# Reviewing a nanobody interface on a DUF4783 domain-containing protein

The target is a DUF4783 domain-containing protein from Bacteroidota, and the binder is a nanobody.

Target sequence: MLKKKLWVVLLSVMSISLSAQSFEKALEQVKVGFVGGNYAVISDLFSESVDLTVLKTDGIYSKAQAKGVLKSFFENEKPKSFQLKHQGSSKDGTVYAIGLYESVRKSYRVYALFKSKDGIYTVVQLQIEEDL

Starting nanobody, numbered sequentially rather than by an antibody scheme: QVQLVESGGGLAKPGGSLRLSCVATGTISEINIMGWYRQAPGKDRELVAEITSDGNIDYADSVKGRFTISRDDAKNAVYLQMSDLKSEDTAVYYCNIDLVSISGGRLRPSIYWGQGTRVTVSS

Predicted structure:
């Protein structure tokens, strides 16, 4: 009886930890992903469907397809730096970030739109454009 | 449609000062990031300074302590006060703004660049 109650408490704590994600944590994950050219770290934040614009690629993609697009992007655009420039929010609870990604070849402006559901933030839109 | 109007470039002597101005015109609700970039002959375009709508400022290391960026949101304007000018500051200076809106659940960025204003620092 006591072991059963402890097991339920541990599961509740683990579920709360795994499901709770602040915007600051989600944004840090985007930053770490871009700094390292780590497409998997970024794609873990994607919603099931993501509005993705990366150079010539533009459309609604599954999480898995969007991961593949990011993989190709980082393979051709090796990271030099990433800097968060600005973040903001709208009244409907969406938040966004604007960053500068410098590859060894070019500079890119990065836009990410986040939505929250049950305290979990996901990326619903990612846009990467050349920064003249 | 947004248009950027730059002014204040020209010729300066080393140790001199110039003030660049850039005014955005058109239907604009809010500008998220305003900034100045420069491109010297034979070099890549580089960030000089930028200022966000929430007041965060970033300067290139080469201009820290000499240049001051500011913005006037009532006029949709950004300024660059350039002091203690050096020959290395010779470049075409470009105004840049980044305007983001959210409509229909989609983020819609718009980036605008000025035509550039020439700054020449020579004896």
């Amino acid at each position: 009886m006591l072991k059963k109650k402890l097991w339920v408490v541990l599961l509740s704590v683990m579920s709360i930890s795994l499901s709770a994600q602040s915007f600051e944590k989600a944004l840090e994950q985007v930053k770490v992903g871009f700094v390292g050219g780590n497409y998997a770290v970024i794609s873990d934040l994607f919603s099931e469907s993501v509005d993705l614009t990366v150079l010539k690629t533009d459309g609604i993609y599954s999480k898995a397809q969007a991961k593949g697009v990011l993989k190709s992007f980082f393979e051709n655009e090796k990271p030099k730096s990433f800097q968060l420039k600005h973040q903001g929010s709208s009244k409907d609870g969406t938040v966004y970030a604007i960053g500068l990604y410098e590859s060894v070849r070019k500079s890119y402006r990065v836009y990410a739109l986040f939505k929250s559901k049950d305290g979990i933030y996901t990326v619903v839109q990612l846009q990467i454009e050349e920064d003249l | 449609q947004v248009q950027l109007v730059e002014s204040g470039g020209g010729l300066a002597k080393p140790g001199g000062s110039l003030r660049l101005s850039c005014v955005a015109t058109g239907t604009i609700s809010e500008i998220n990031i305003m900034g100045w970039y420069r491109q010297a002959p034979g070099k890549d375009r580089e960030l000089v300074a930028e200022i966000t709508s929430d007041g965060n400022i970033d300067y290139a290391d080469s201009v820290k302590g000499r240049f001051t960026i500011s913005r006037d949101d009532a006029k949709n304007a950004v300024y660059l006060q350039m002091s203690d000018l050096k020959s290395e500051d010779t470049a075409v200076y470009y105004c840049n703004i980044d305007l983001v809106s959210i409509s229909g659940g989609r983020l819609r960025p718009s980036i605008y660049w000025g035509q550039g204003t020439r700054v020449t620092v020579s004896s």

Every structure and outcome below is computed rather than measured, so real binding may differ from what is described.

## CDR3 across the target's strands

The first variant carries I102L, in the binder's CDR3. It scores level with the starting design, which remains the incumbent. I102 packs on the target's Y96, whereas L102 packs on the target's L113. Nearby, N32 loses its hydrogen bond to H86 and L107 its packing on Y111. The two side chains are similar in size and both nonpolar, which probably explains why the exchange is neutral.

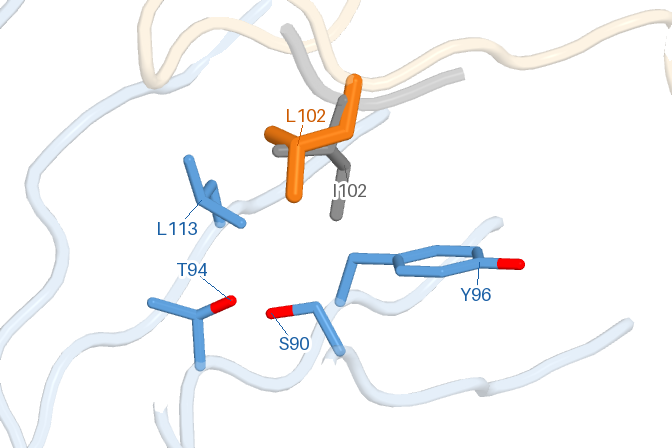
I102L beside the target's S90, T94, Y96 and L113, with the old side chain in gray, the new one in orange and the target's residues in blue. In every panel, a dashed line is a polar contact in that particular model; the discussion ignores those that don't recur across predictions.

Next comes D98L, also in CDR3. This variant scores above the incumbent and replaces it. D98 makes a salt bridge with the target's R109, hydrogen-bonds to Y111 and packs on both. L98 keeps only the packing on Y111, and N96 loses its hydrogen bond to R109 as well. The gain therefore comes despite fewer polar contacts. A likely reason is that a nonpolar side chain suits the ring of Y111 better than a charged one that must give up water to sit there.

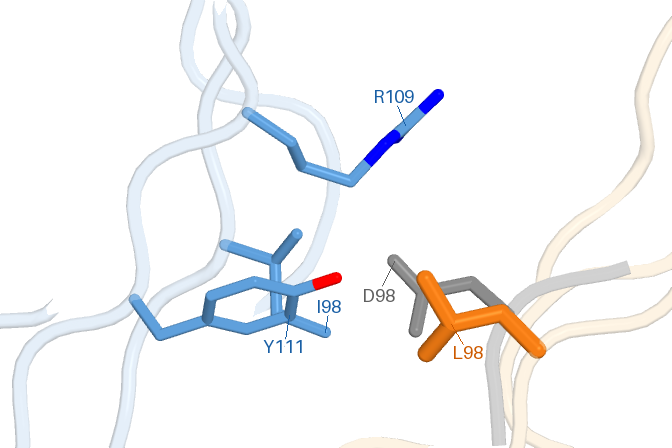
D98L beside the target's I98, R109 and Y111.

I102G returns to position 102 and replaces the isoleucine with the smallest residue. It is predicted to be severely damaging, and the incumbent stays. In the incumbent, I102 packs on the target's S90 and Y96. With glycine, the model no longer settles on a reliable placement, so no new contacts can be read. Glycine has no side chain to cover those residues, which plausibly accounts for much of the loss.

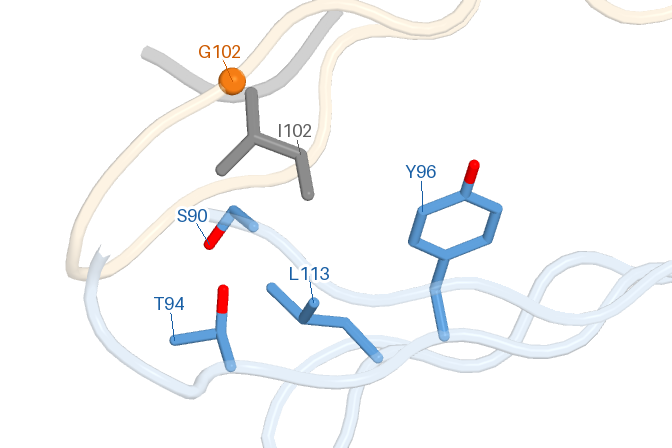
I102G beside the target's S90, T94, Y96 and L113.

The variant L107R puts a long, positively charged side chain further along CDR3. The modelled interface deteriorates greatly, and the mutation is dropped. L107 packs on the target's Y96, Y111 and L113, while its backbone hydrogen-bonds to Q125. The arginine variant yields no dependable pose. Placing a charge among these largely nonpolar neighbors is the probable problem.

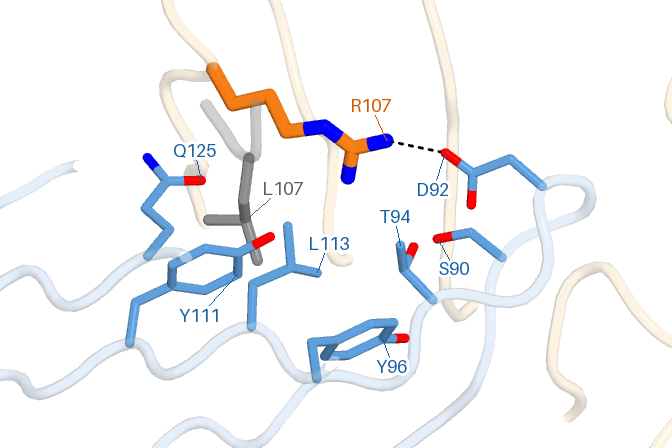
L107R beside target residues including Y96, Y111, L113 and Q125.

L107S tries a small, polar side chain at the same place. It too is computed to be highly unfavorable, leaving the incumbent unchanged. The leucine contacts at stake are the same, and again the model offers no trustworthy arrangement to replace them. Serine is probably too short and too polar to fill the space leucine occupies against Y96, Y111 and L113.

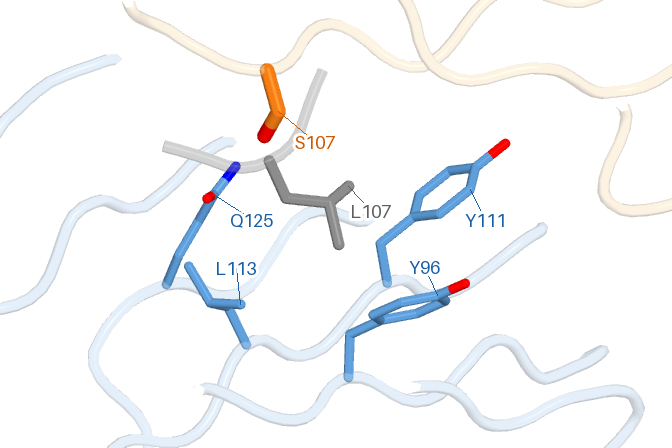
L107S, laid onto the earlier design's pose, beside the target's Y96, Y111, L113 and Q125.

## CDR2 beside K85 and H86

D58T moves to CDR2 and removes a negative charge. It is predicted to diminish binding, so the aspartate is kept. D58 forms a salt bridge with the target's K85 and a hydrogen bond to Q83; T58 manages only a hydrogen bond to K85. Threonine is neutral, and the lost attraction to a positively charged lysine is the simplest explanation.

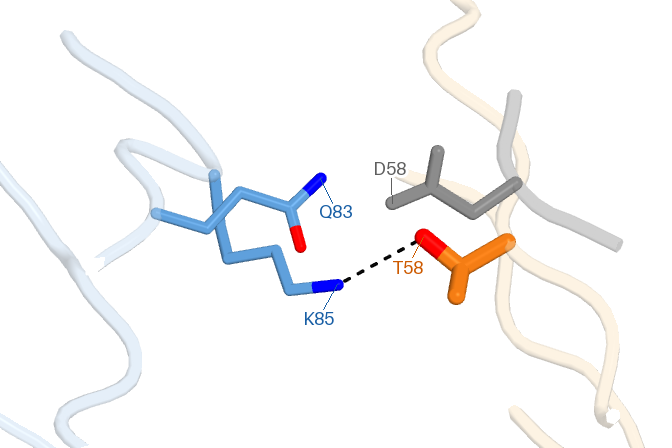
D58T beside the target's Q83 and K85.

T52L, also in CDR2, exchanges a small polar residue for a larger nonpolar one. The variant scores below the incumbent and is not carried forward. Both T52 and L52 pack on the target's H86, so the direct contact survives. The visible losses lie alongside: N32 no longer hydrogen-bonds to H86, nor D58 to Q83. Leucine's extra bulk may disturb these polar neighbors, though the model does not prove it.

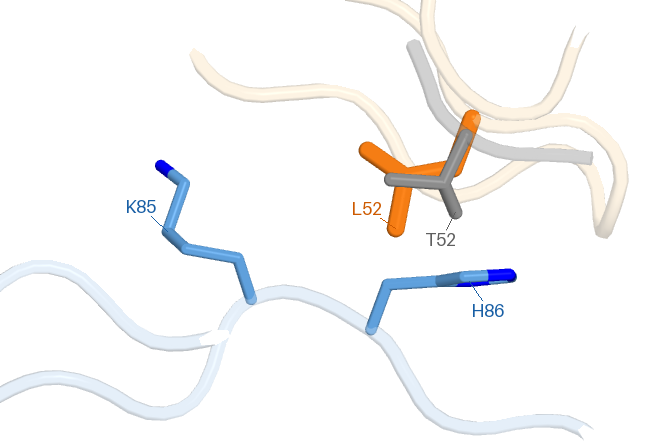
T52L beside the target's K85 and H86.

## L107 and E50

L107W brings the largest natural side chain to position 107. Predicted binding falls steeply, and leucine stays. The residue being replaced packs on the target's Y96, Y111 and L113 and holds Q125 through its backbone. The tryptophan variant, like the arginine and serine ones, has no pose worth interpreting. Since tryptophan is largely nonpolar, excess size is the more likely fault here.

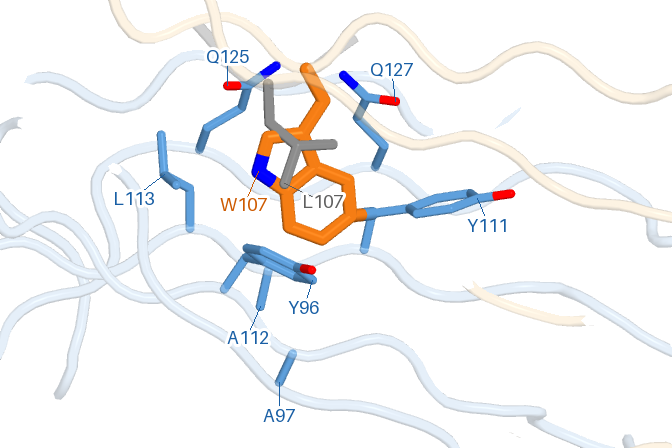
L107W beside target residues including Y96, Y111, L113 and Q125.

E50Y replaces an acidic CDR2 residue with an aromatic one. It is predicted to be strongly damaging, and the glutamate remains. E50 makes a salt bridge with the target's K85; Y50 instead hydrogen-bonds to the backbone of K85. D58 loses its own salt bridge with that lysine, and N32 its hydrogen bonds to H86 and Y96. New packing by I31 on Y96, I102 on L113 and I111 on R109 does not compensate. The loss of negative charge facing K85 is the likeliest cause.

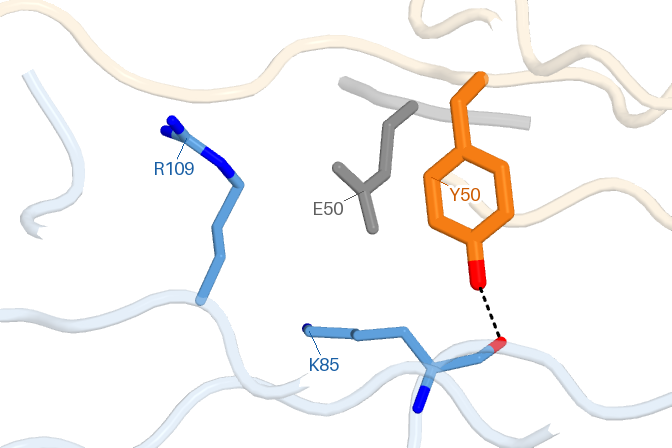
E50Y beside the target's K85 and R109.

## CDR3 from S90 to E129

I102S places a small polar residue where isoleucine packs. The modelled interface deteriorates severely, and the incumbent stands. I102 covers the target's S90 and Y96, but the serine variant gives no reliable pose from which to read replacements. Serine has little nonpolar surface to offer, a shortfall it shares with glycine at this position.

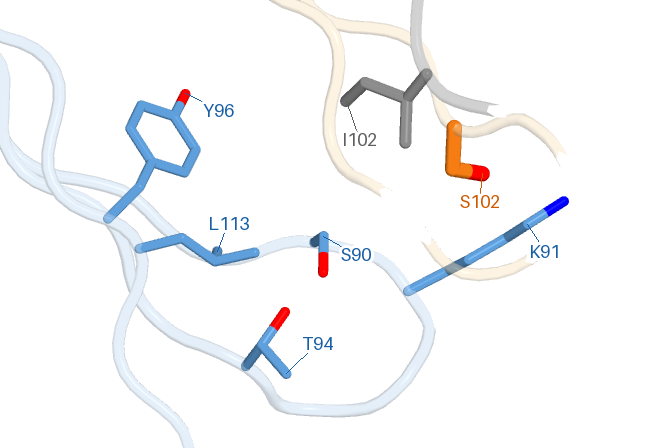
I102S beside target residues including S90, Y96 and L113.

I111H sits near the end of the binder's CDR3. It is computed to be favorable and becomes part of the incumbent. The binder's I111 has only a marginal contact with the target's Y111, whereas H111 hydrogen-bonds to the target's E129. Elsewhere, Y37 gains a hydrogen bond to D131 and E50 a salt bridge with R109. Histidine can hydrogen-bond to an acidic partner and isoleucine's side chain cannot, which fits the improvement.

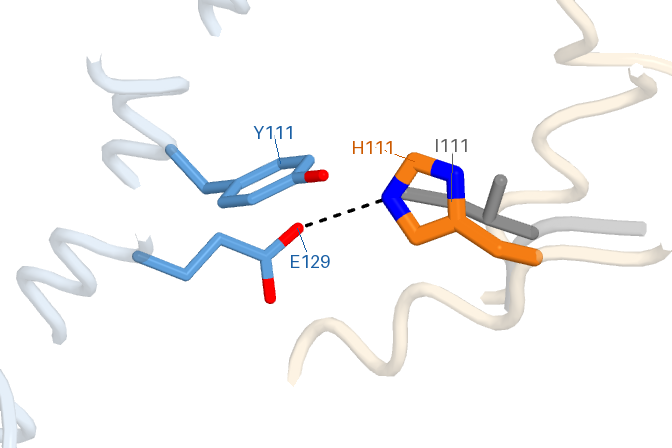
I111H beside the target's Y111 and E129.

## CDR2 and CDR3, changed together

I57P+L99E pairs a CDR2 mutation with one in CDR3. Together they are predicted to boost binding, and both are carried forward. Neither position has a steady contact with the target before or after the change. The one recorded gain is V100 packing on Y111, which is too little to explain the result. Nor can the benefit be divided between proline and glutamate, because neither is tested alone.

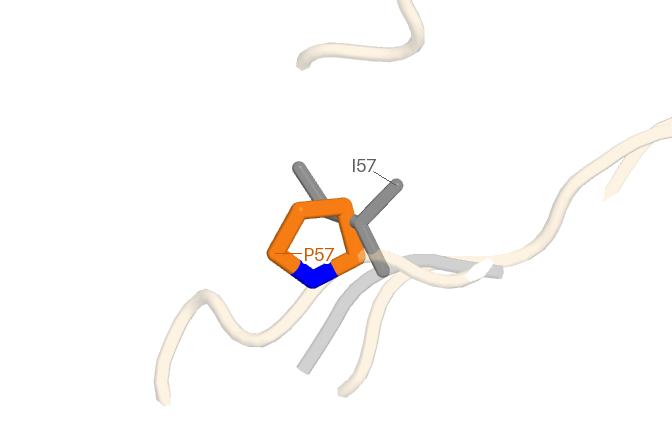
I57P in its surroundings, where no target residue is close enough to be drawn.

D58E+R106F lengthens the acid in CDR2 and puts an aromatic residue in place of a CDR3 arginine. The pair scores far below the incumbent and is set aside. D58 loses its salt bridge with the target's K85, and E58 hydrogen-bonds to Q83 instead. R106 gives up a salt bridge with D51, while F106 packs on D51 and Q125. L107 gains packing on Y96, but I102 loses Y96 and L113. The loss of two charge pairings may contribute, but the blame cannot be assigned to either mutation.

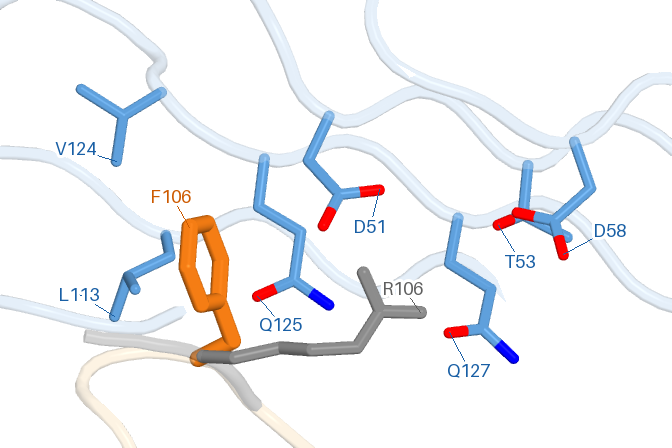
R106F, one half of the pair, beside target residues including D51, T53, D58 and Q125.

## CDR3 beside R109, Y111 and Q125

L98D puts the original aspartate back into the improved design. The variant is predicted to bind less well, so leucine is retained. D98 recovers the salt bridge with the target's R109 and the hydrogen bond to Y111, and packs on both, as L98 does. N96 regains its hydrogen bond to R109. In exchange, E50 loses its salt bridge with R109, Y37 its bond to D131 and S53 its bond to H86. The acid may compete with E50 for the same arginine.

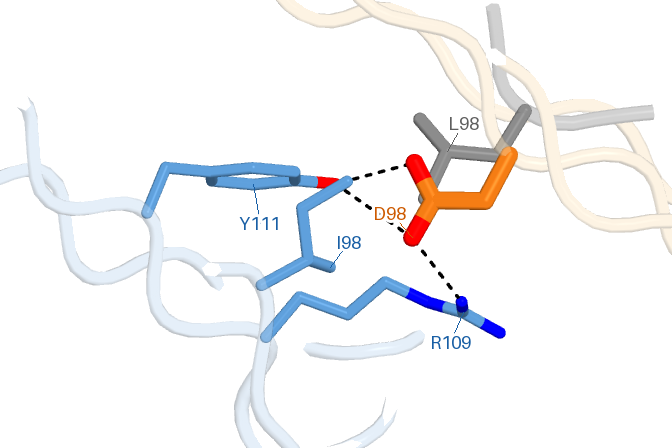
L98D beside the target's I98, R109 and Y111.

V100H+L107I changes two nonpolar CDR3 positions at once. The modelled interface worsens greatly, and neither mutation is kept. H100 still packs on the target's I98 and Y111, as V100 does. I107 keeps its backbone hydrogen bond to Q125 and packs on Y111, L113 and Q125. R106 even gains contacts with D51, T53 and D58. Against that, Y37 loses D131, L98 loses Y111 and I102 loses S90. These contacts do not clearly explain so large a drop, and the two mutations cannot be separated.

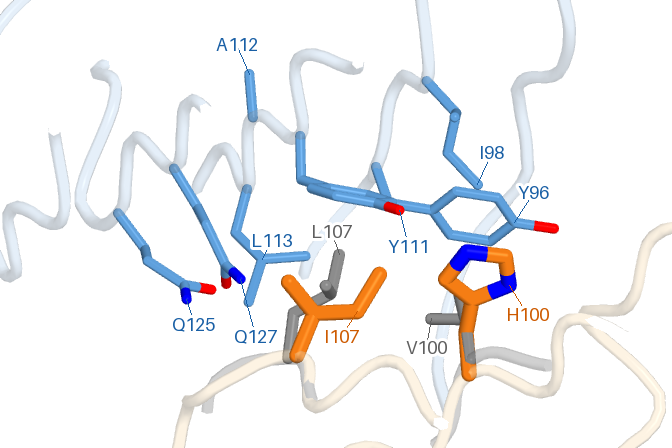
L107I and V100H beside target residues including Y96, I98, Y111, L113 and Q125.

R106Y tests an aromatic residue at position 106 by itself. It is predicted to be tolerated, with no meaningful change, and the incumbent keeps its arginine. R106 makes a salt bridge with the target's D51; Y106 packs on D51 and Q125 instead. Tyrosine's broad, partly polar side chain may make up for the missing charge. This does not settle how F106 would fare alone.

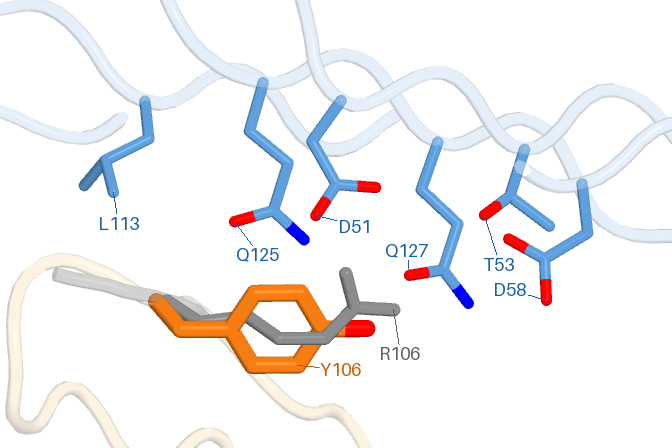
R106Y beside target residues including D51, T53, D58 and Q125.

## CDR1 beside Y96

I31L makes a small change of shape in CDR1. It is computed to be unfavorable, and isoleucine stays. Both residues pack on the target's Y96, so the contact at this position does not explain the decline. Nearby, S53 loses its hydrogen bond to H86 and V100 its packing on Y111. The different branching of leucine may shift these neighbors, but that is only an inference.

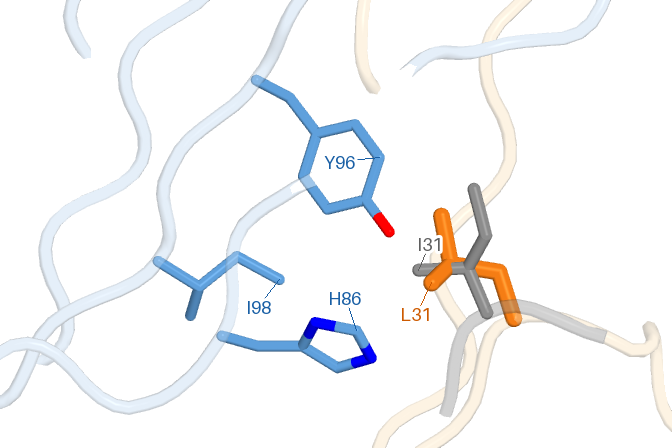
I31L beside the target's H86, Y96 and I98.

## The whole interface

The best design overall carries I57P, D98L, L99E and I111H, and is predicted to be far better than the starting nanobody.

Final nanobody sequence: QVQLVESGGGLAKPGGSLRLSCVATGTISEINIMGWYRQAPGKDRELVAEITSDGNPDYADSVKGRFTISRDDAKNAVYLQMSDLKSEDTAVYYCNILEVSISGGRLRPSHYWGQGTRVTVSS

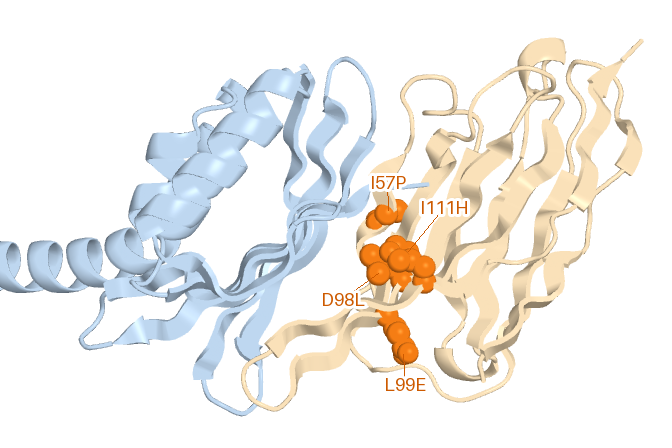
The whole final complex, with the target in pale blue, the binder in pale orange and the side chains that differ from the start as orange spheres.

## What this target wants from a binder

The predictions favor a nonpolar CDR3 center flanked by well-placed charges. Position 107 carries much of the interface and wants leucine: arginine, serine and tryptophan all fail badly there, while isoleucine is seen only alongside V100H. Position 102 needs a mid-sized nonpolar side chain to cover the region around S90, Y96 and L113. Isoleucine and leucine serve about equally, but glycine and serine do not. At position 98, leucine beats aspartate in both designs where they are compared, even though aspartate pairs with R109.

In CDR2, the predictions favor keeping acids at positions 50 and 58 to face the target's K85. Removing either charge hurts, while a longer acid at 58 remains unresolved because it came with R106F. Threonine at 52 and isoleucine at 31 are preferred to leucine, a reminder that retaining a contact does not guarantee an equal result.

Toward the edges, histidine at 111 is favored for its hydrogen bond to E129. Position 106 accepts arginine or tyrosine. Proline at 57 and glutamate at 99 are best kept as a pair, since their separate effects are unknown. What to avoid above all is a charged, undersized or oversized residue at 107, a tiny one at 102, or the loss of negative charge opposite K85.